Mutating a minibinder against a Cytophagales sensor of ECF-type sigma factor

The target is a sensor of ECF-type sigma factor from Cytophagales.

Target sequence: MKTILLLFSIICITTTINAQNEAEIVMDMFELEKKAAIAEFMGLTEGRATHFWEIYNDYESKRKKISKERIDLINEYATNYSSLTDEKIDKMVNDMISIQKEEIALRVKYYKKIKKELGGTVAGKFFQAEDVINTMVKASIYDDLPLLPEKN

Starting binder sequence: SKEDEELLERLYSLRRRLIVVYEEIRNSGSEEAKKEYKYLKKQQDDTFNRLAMRGVYVPLYPEFY

In silico complex, binder last:
Amino acid sequence: MKTILLLFSIICITTTINAQNEAEIVMDMFELEKKAAIAEFMGLTEGRATHFWEIYNDYESKRKKISKERIDLINEYATNYSSLTDEKIDKMVNDMISIQKEEIALRVKYYKKIKKELGGTVAGKFFQAEDVINTMVKASIYDDLPLLPEKN
Amino acid sequence: SKEDEELLERLYSLRRRLIVVYEEIRNSGSEEAKKEYKYLKKQQDDTFNRLAMRGVYVPLYPEFY
Repeated sequence: MKTILLLFSIICITTTINAQNEAEIVMDMFELEKKAAIAEFMGLTEGRATHFWEIYNDYESKRKKISKERIDLINEYATNYSSLTDEKIDKMVNDMISIQKEEIALRVKYYKKIKKELGGTVAGKFFQAEDVINTMVKASIYDDLPLLPEKN
Repeated sequence: SKEDEELLERLYSLRRRLIVVYEEIRNSGSEEAKKEYKYLKKQQDDTFNRLAMRGVYVPLYPEFY
């Protein structure tokens, strides 16, 4: 548990510092720490570990694409903050909702796959770890986002 | 095992190298550094997967050793 908490702190600090086009490289750099923390938390033995990591690596590849979409949307909003119109705000909100739906659907799909192939405990631990880590990453990314009421 | 120890040493060496290359990218935007990062990152991913799929523990703070 201490390892997971330390990883969260590192990810949050680094992501906040590099909220621009370098976010992908920063997330890639700390991917080792994330996966090591998940490996420790999962505590799987050799045969089950092999199977889990095959599934997880496929999931993580897809999750990174969704994470990039979120970062790109936030950067677009921040860049255009002073020129937002009602139409642009509505599109931003709908695009963010779509990204959130996509993220949840991906996690559900892989939770079900892990549950079927590795059992409920492994699937539950996967879901919990991903939910906690991704929540902390999102909070760090949003730290630099100006809130809409600021102009009033 | 000895194989696991060698893989861990390789993993930590790749991590140290990646940090250096990342700082080069930040400081200069070098396309050569970006290519090297991509190559080293793939080697790190492959090395981690070999350890993780065997259930081998990977300590988070390799710089202490």

All structures here are generated by a model, and the effects on binding are predicted from those interfaces, not measured.

What happens when the starting binder takes Y22L, Y37H and A52V together?

Result. The combination is predicted to be neutral and is not kept. The binder shifts, with Leu22 still against target Ile25 and Met29, while His37 loses the tyrosine's hydrogen bonds to their backbone. Binder position 52 leaves target Trp53 for Ala49 and a backbone hydrogen bond with Glu46. Gains and losses may cancel.

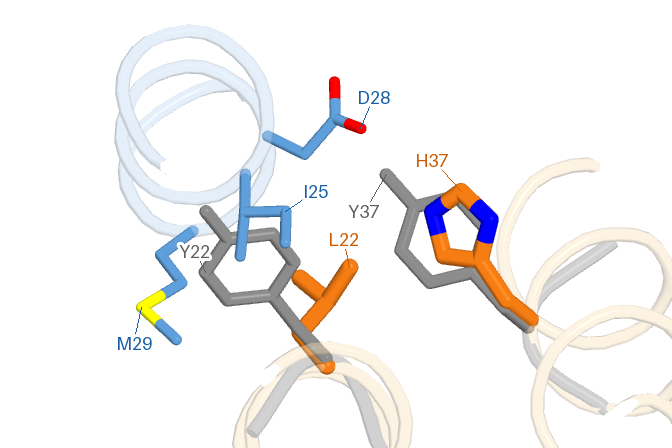
Y22L and Y37H near target Ile25, Asp28 and Met29, with the old binder overlaid on the new pose, old side chains gray, new ones orange and target residues blue. These views use one predicted model apiece and draw its polar contacts as dashes; the description keeps to bonds found in a majority of the models.

How does the binder respond to Q44E?

Result. The calculation strongly disfavors it. Binder Gln44 rests against target Leu32, and the mutant cannot be placed reliably. Glutamate has nearly the same shape as glutamine, so the likely cost is a charge beside a hydrophobic side chain.

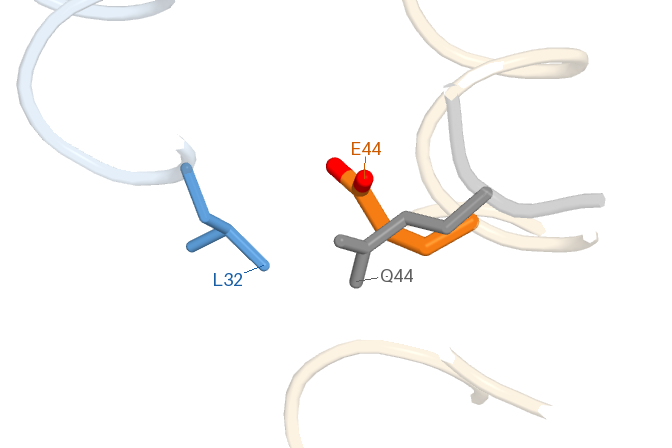
Q44E beside target Leu32.

What do F48Y, A52E and R54A do in combination?

Result. They are expected to reduce affinity greatly, and no dependable binding mode emerges. Binder Phe48 sits among target Leu32, Lys35, Ala36 and Trp53, binder Ala52 also meets that tryptophan, and Arg54 only grazes target Glu46. Added polarity around the tryptophan could be responsible, but the mutations are not separated.

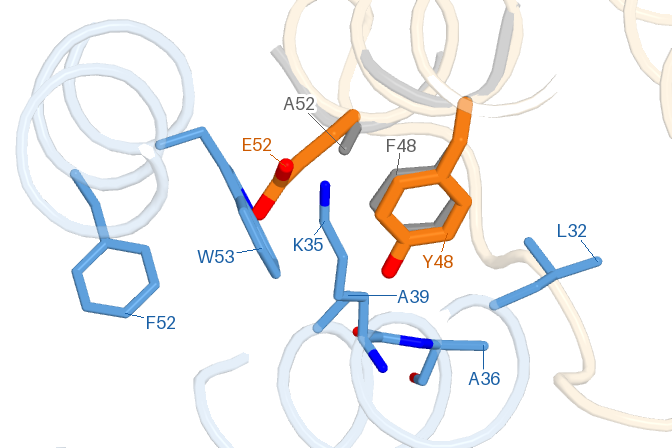
F48Y and A52E, overlaid on the earlier pose, near target Leu32, Lys35, Ala36 and Trp53.

Does lengthening an acidic side chain with D45E matter?

Result. The mutant is less likely to bind, by the model, and its placement is uncertain. Binder Asp45 already lies near the like charge of target Glu31, and a longer side chain may sharpen the repulsion.

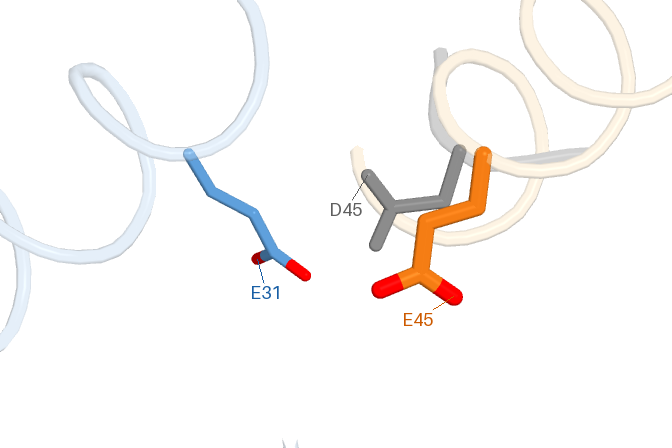
D45E beside target Glu31.

What is the effect of G55P, in the loop after the binder's second helix?

Result. It is predicted to be deleterious. Binder Gly55 brushes target Leu44 and Ala49, and the mutant has no clear docking position. Such light contacts explain little, though proline may restrict the turn out of the helix.

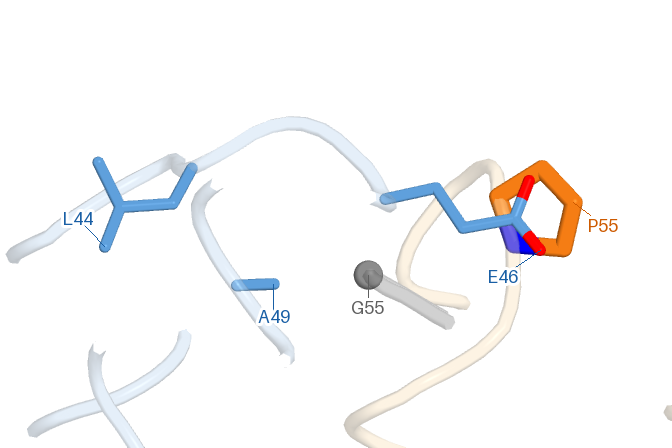
G55P, overlaid on the earlier pose, near target Leu44, Glu46 and Ala49.

How does N49L, in the second helix, fare?

Result. The modelled interface deteriorates. Binder Asn49 hydrogen-bonds to target Asn57, which a leucine side chain cannot do. The mutant's own contacts are uncertain, but this spot appears to need a polar partner.

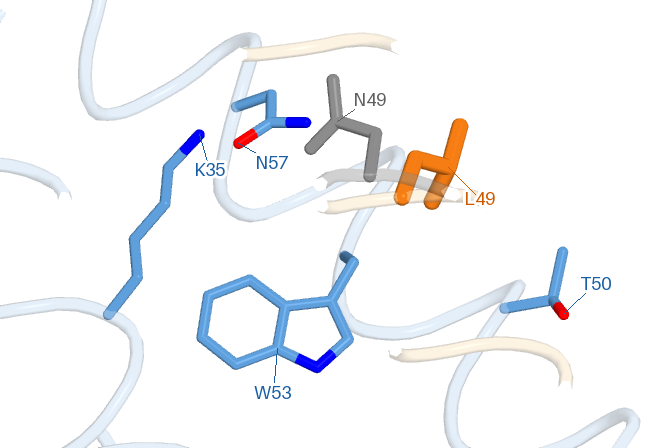
N49L among target Lys35, Thr50, Trp53 and Asn57.

What follows from combining R15I, R26T and A52R?

Result. Binding becomes far less likely, by the model, with no trustworthy arrangement. Binder Arg15 forms a salt bridge with target Glu33 and a hydrogen bond to the Met29 backbone, while binder Arg26 pairs with target Glu22. Losing these links could matter, as could crowding target Trp53 with the new arginine.

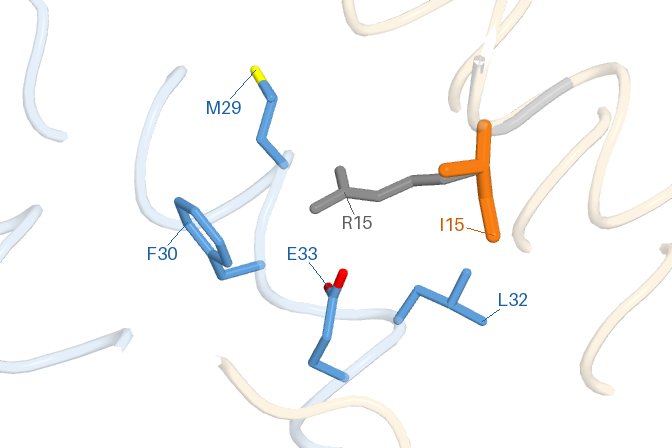
R15I, overlaid on the earlier pose, near target Met29, Phe30, Leu32 and Glu33.

And if the mutations are R26M, R54P and L60I?

Result. This mutant is heavily disfavored by the calculation, and its position is unresolved. Methionine gives up the salt bridge to target Glu22, and isoleucine reshapes a loop residue lying on target Glu33 and Ala36. Proline may also distort the end of the binder's second helix, so no single cause can be assigned.

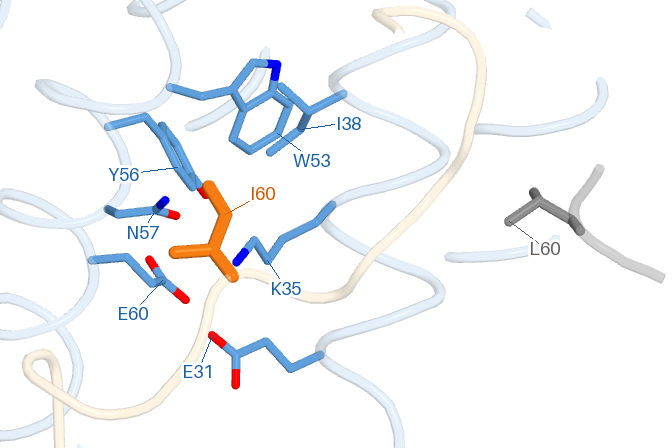
L60I, overlaid on the earlier pose, with target residues including Lys35, Ile38, Trp53 and Tyr56.

What does M53K do near the end of the second helix?

Result. It is expected to enhance affinity greatly, and the mutant becomes the best design so far. Binder Lys53 retains methionine's contacts with target Thr50 and adds a hydrogen bond between their backbones, though packing on Trp53 lapses. Elsewhere, binder Leu18 reaches target Met29, and binder Lys41 pairs with target Asp28 while nearing Lys64. The helix may be better seated, and the new charge may suit nearby target Glu54, although no salt bridge to it appears.

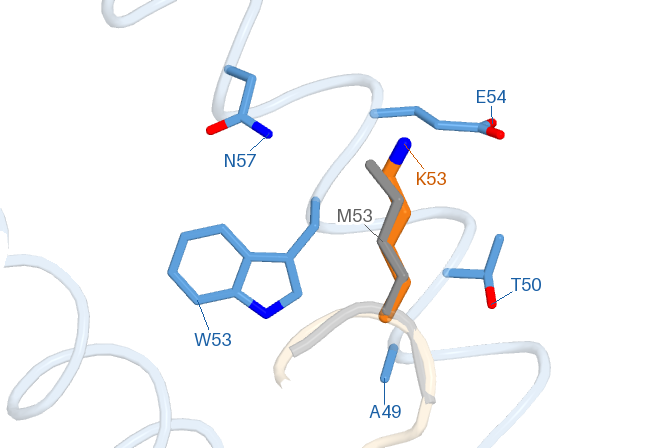
M53K near target Ala49, Thr50, Trp53, Glu54 and Asn57.

With Lys53 in place, what does K41H change?

Result. The modelled interface improves, and K41H is carried forward. Binder Lys41 has salt bridges to target Asp28 and Glu31 but lies close to the positive Lys64. His41 instead hydrogen-bonds to Glu31 and the Asp28 backbone, so a largely neutral ring may hold both partners without the repulsion. Binder Tyr37 also regains its packing on target Ile25, while binder Arg26 loses its salt bridge.

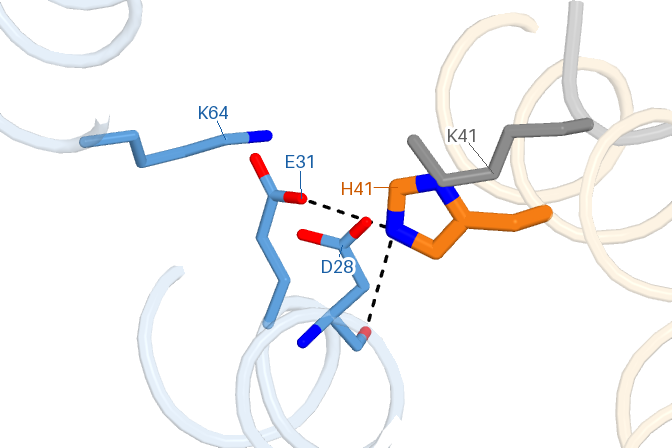
K41H among target Asp28, Glu31 and Lys64.

How does the loop mutation Y57V compare with the best design so far?

Result. The calculation has no real preference, so Tyr57 stays. Either side chain lies against target Glu40, suggesting that this contact does not require an aromatic ring.

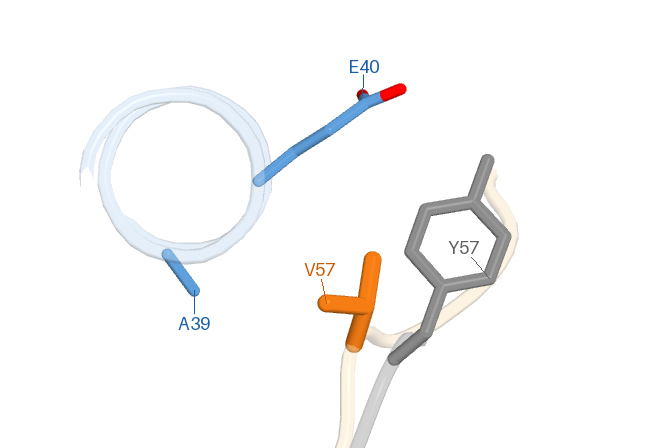
Y57V near target Ala39 and Glu40.

What comes of R15L and N49S together with the reversal H41K?

Result. The set is predicted to be highly deleterious and yields no reliable complex. It removes the arginine that pairs with target Glu33, shortens binder Asn49, now hydrogen-bonded to target Lys35 and Asn57, and undoes the favored histidine. Each may contribute.

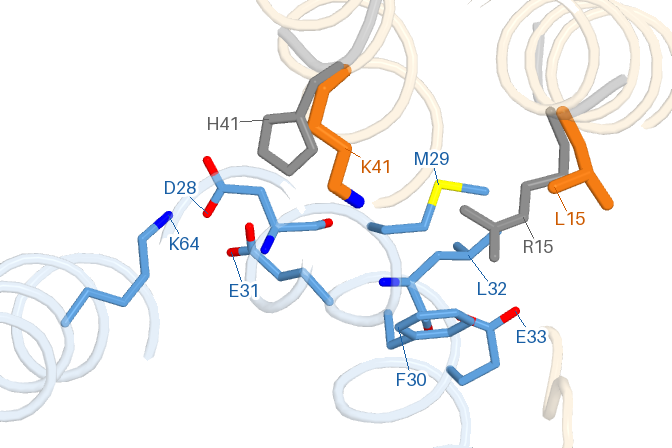
H41K and R15L, overlaid on the earlier pose, near target Asp28, Met29, Glu31, Glu33 and Lys64.

What if binder position 44 becomes hydrophobic, through Q44V?

Result. Affinity is expected to fall sharply. Val44 still touches target Leu32, but binder Leu60 loses its contact with that residue. This small change hardly explains so large an effect. Valine's short, branched side chain may fit poorly or weaken the helix.

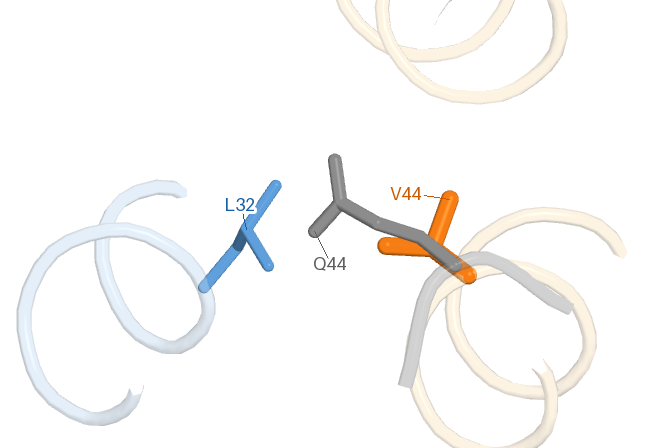
Q44V beside target Leu32.

What does R26M do on its own?

Result. It is predicted to be neutral and is not adopted. By now binder Arg26 has no persistent partner, and Met26 merely leans on target Glu22. This tolerance hints that the other mutations drove the earlier outcome with R54P and L60I, although Arg26 still had its salt bridge in that background.

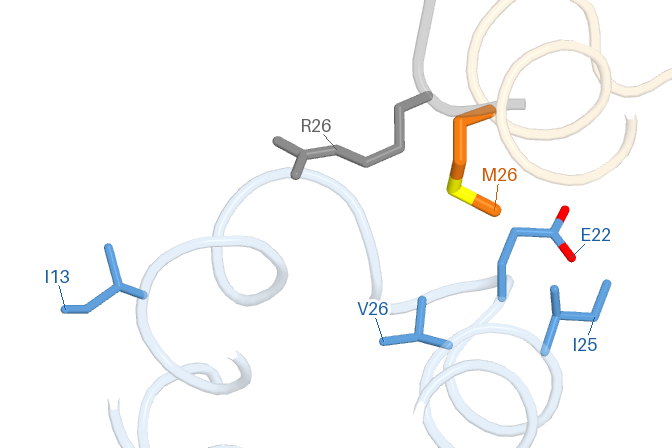
R26M near target Ile13, Glu22, Ile25 and Val26.

How do F48Y, R54V and Y61I fare together?

Result. The model finds binding much less likely and cannot settle on a placement. Binder Arg54 and Tyr61 make little contact, whereas Phe48 is nestled between target Leu32, Lys35, Ala36 and Trp53. Both mutants containing F48Y fare badly, which suggests that a hydroxyl is unwelcome there, though neither isolates it.

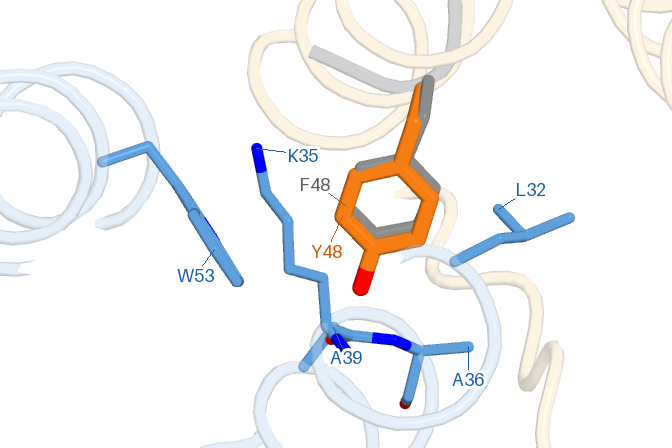
F48Y, overlaid on the earlier pose, among target Leu32, Lys35, Ala36, Ala39 and Trp53.

What is the joint effect of Y22L, R26Q and K53E?

Result. The modelled interface deteriorates severely, leaving no well-defined arrangement. Binder Tyr22 covers target Ile25, Val26 and Met29, and binder Lys53 here meets target Thr50 and Trp53. Since Y22L and another mutation at position 26 occur in neutral mutants, suspicion falls on K53E, which may put a negative charge near target Glu54.

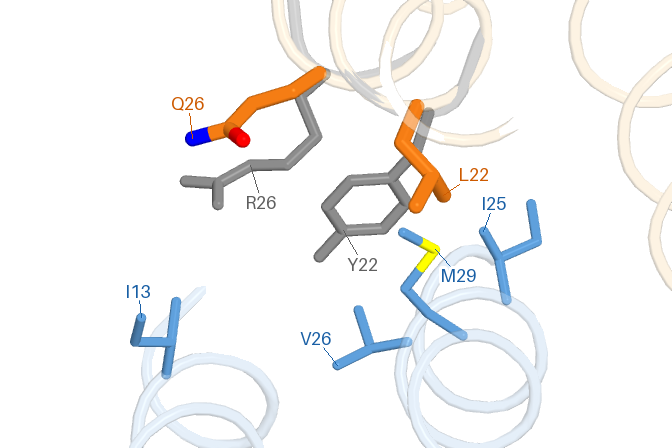
Y22L and R26Q, overlaid on the earlier pose, near target Ile13, Ile25, Val26 and Met29.

Where do H41K, A52V and L60N lead?

Result. They are strongly disfavored by the calculation, and the mutant's contacts cannot be trusted. Besides giving up His41, it enlarges the residue facing target Trp53 and puts a polar group where binder Leu60 covers target Leu32, Glu33 and Ala36. A52V appears in an earlier neutral mutant, so the other two are likelier causes.

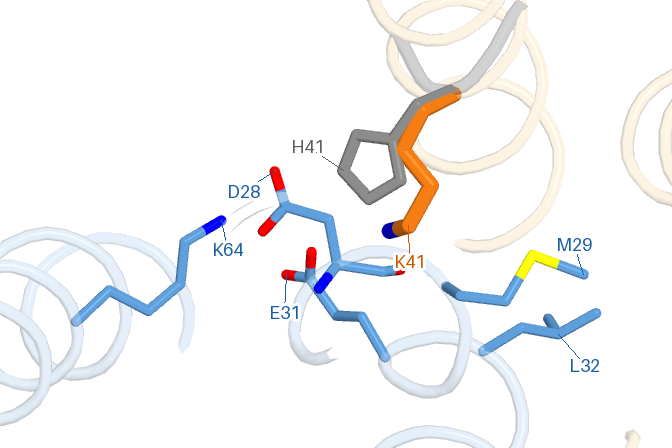
H41K, overlaid on the earlier pose, near target Asp28, Glu31 and Lys64.

What happens with Y37F, G55A and E63L?

Result. The mutant is more likely to bind, by the model, and becomes the best design so far. Binder Phe37 gives up tyrosine's hydrogen bonds to the target backbone but lies across Ile25, Asp28 and Met29. In the binder's loop, Ala55 gains packing on target Thr45, and Leu63 skims target Leu32 where glutamate had no lasting contact. Added nonpolar contact may explain the gain, but the credit cannot be divided.

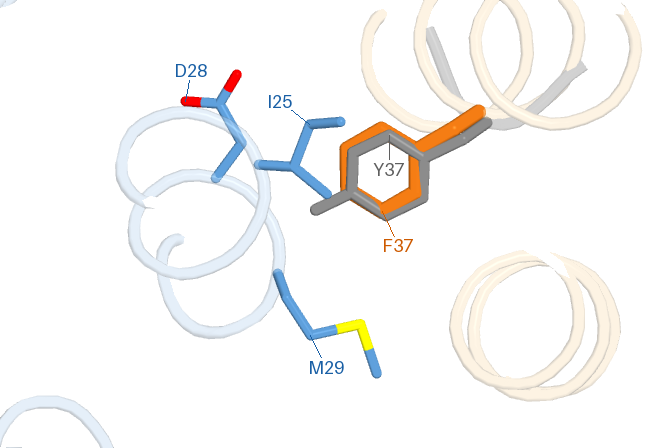
Y37F against target Ile25, Asp28 and Met29.

What does removing a methyl group with A52G do?

Result. A large loss of affinity is predicted, with no convincing docked position, so Ala52 stays. Its methyl group rests on target Trp53. Glycine removes that contact and probably loosens the binder's helix as well.

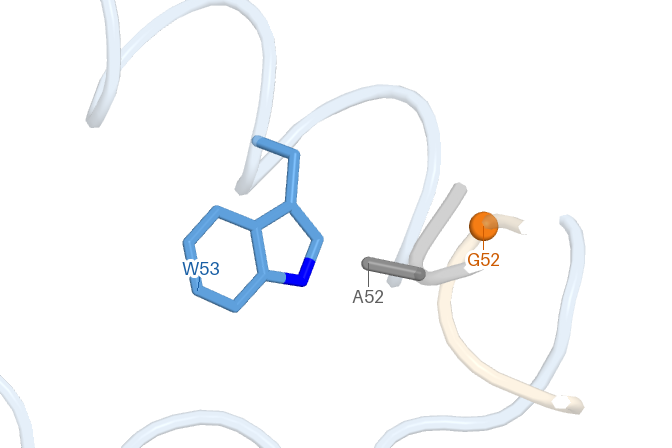
A52G beside target Trp53.

The best design overall carries Y37F, K41H, M53K, G55A and E63L. The calculation favors it far above the starting binder and models its interface with confidence.

Final binder sequence: SKEDEELLERLYSLRRRLIVVYEEIRNSGSEEAKKEFKYLHKQQDDTFNRLAKRAVYVPLYPLFY

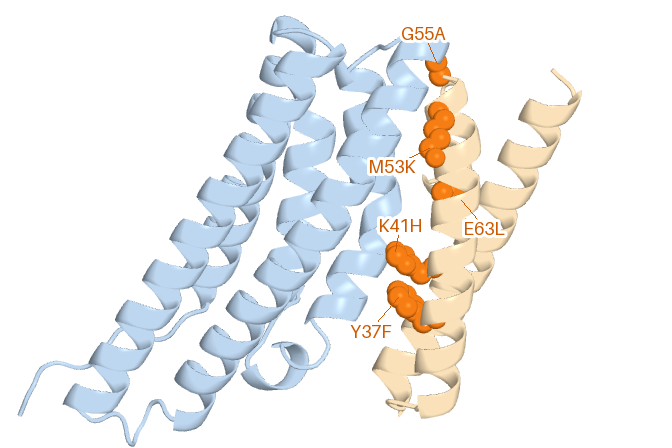
The final complex, with the target pale blue, the binder pale orange and side chains that differ from the start as orange spheres.

The predictions favor a binder that covers the target's hydrophobic strip of Ile25, Met29, Leu32, Ala36 and Trp53. Binder Tyr22 and Phe37 lie over Ile25 and Met29, binder Leu11, Phe48 and Leu60 gather around Leu32, and binder Phe48 and Ala52 meet Trp53. Nonpolar surfaces appear to suit these sites, with at least a methyl group at position 52. At binder position 44, glutamine is much preferred to glutamate or valine.

Around that strip, the model favors matched polar groups: binder His41 at target Asp28 and Glu31, binder Asn49 at target Lys35 and Asn57, and binder Lys53 at target Thr50. Binder Arg15, paired with target Glu33, also looks worth keeping, although it is never mutated alone. Binder positions 26 and 57 tolerate the single mutations tried.

The predictions argue against glutamate at binder positions 44 and 45, valine at 44, leucine at 49, glycine at 52 and proline at 55. With less certainty, because the evidence comes from combined mutations, they also disfavor tyrosine at 48, a charged residue at 52, glutamate at 53, proline at 54 and replacement of Leu60.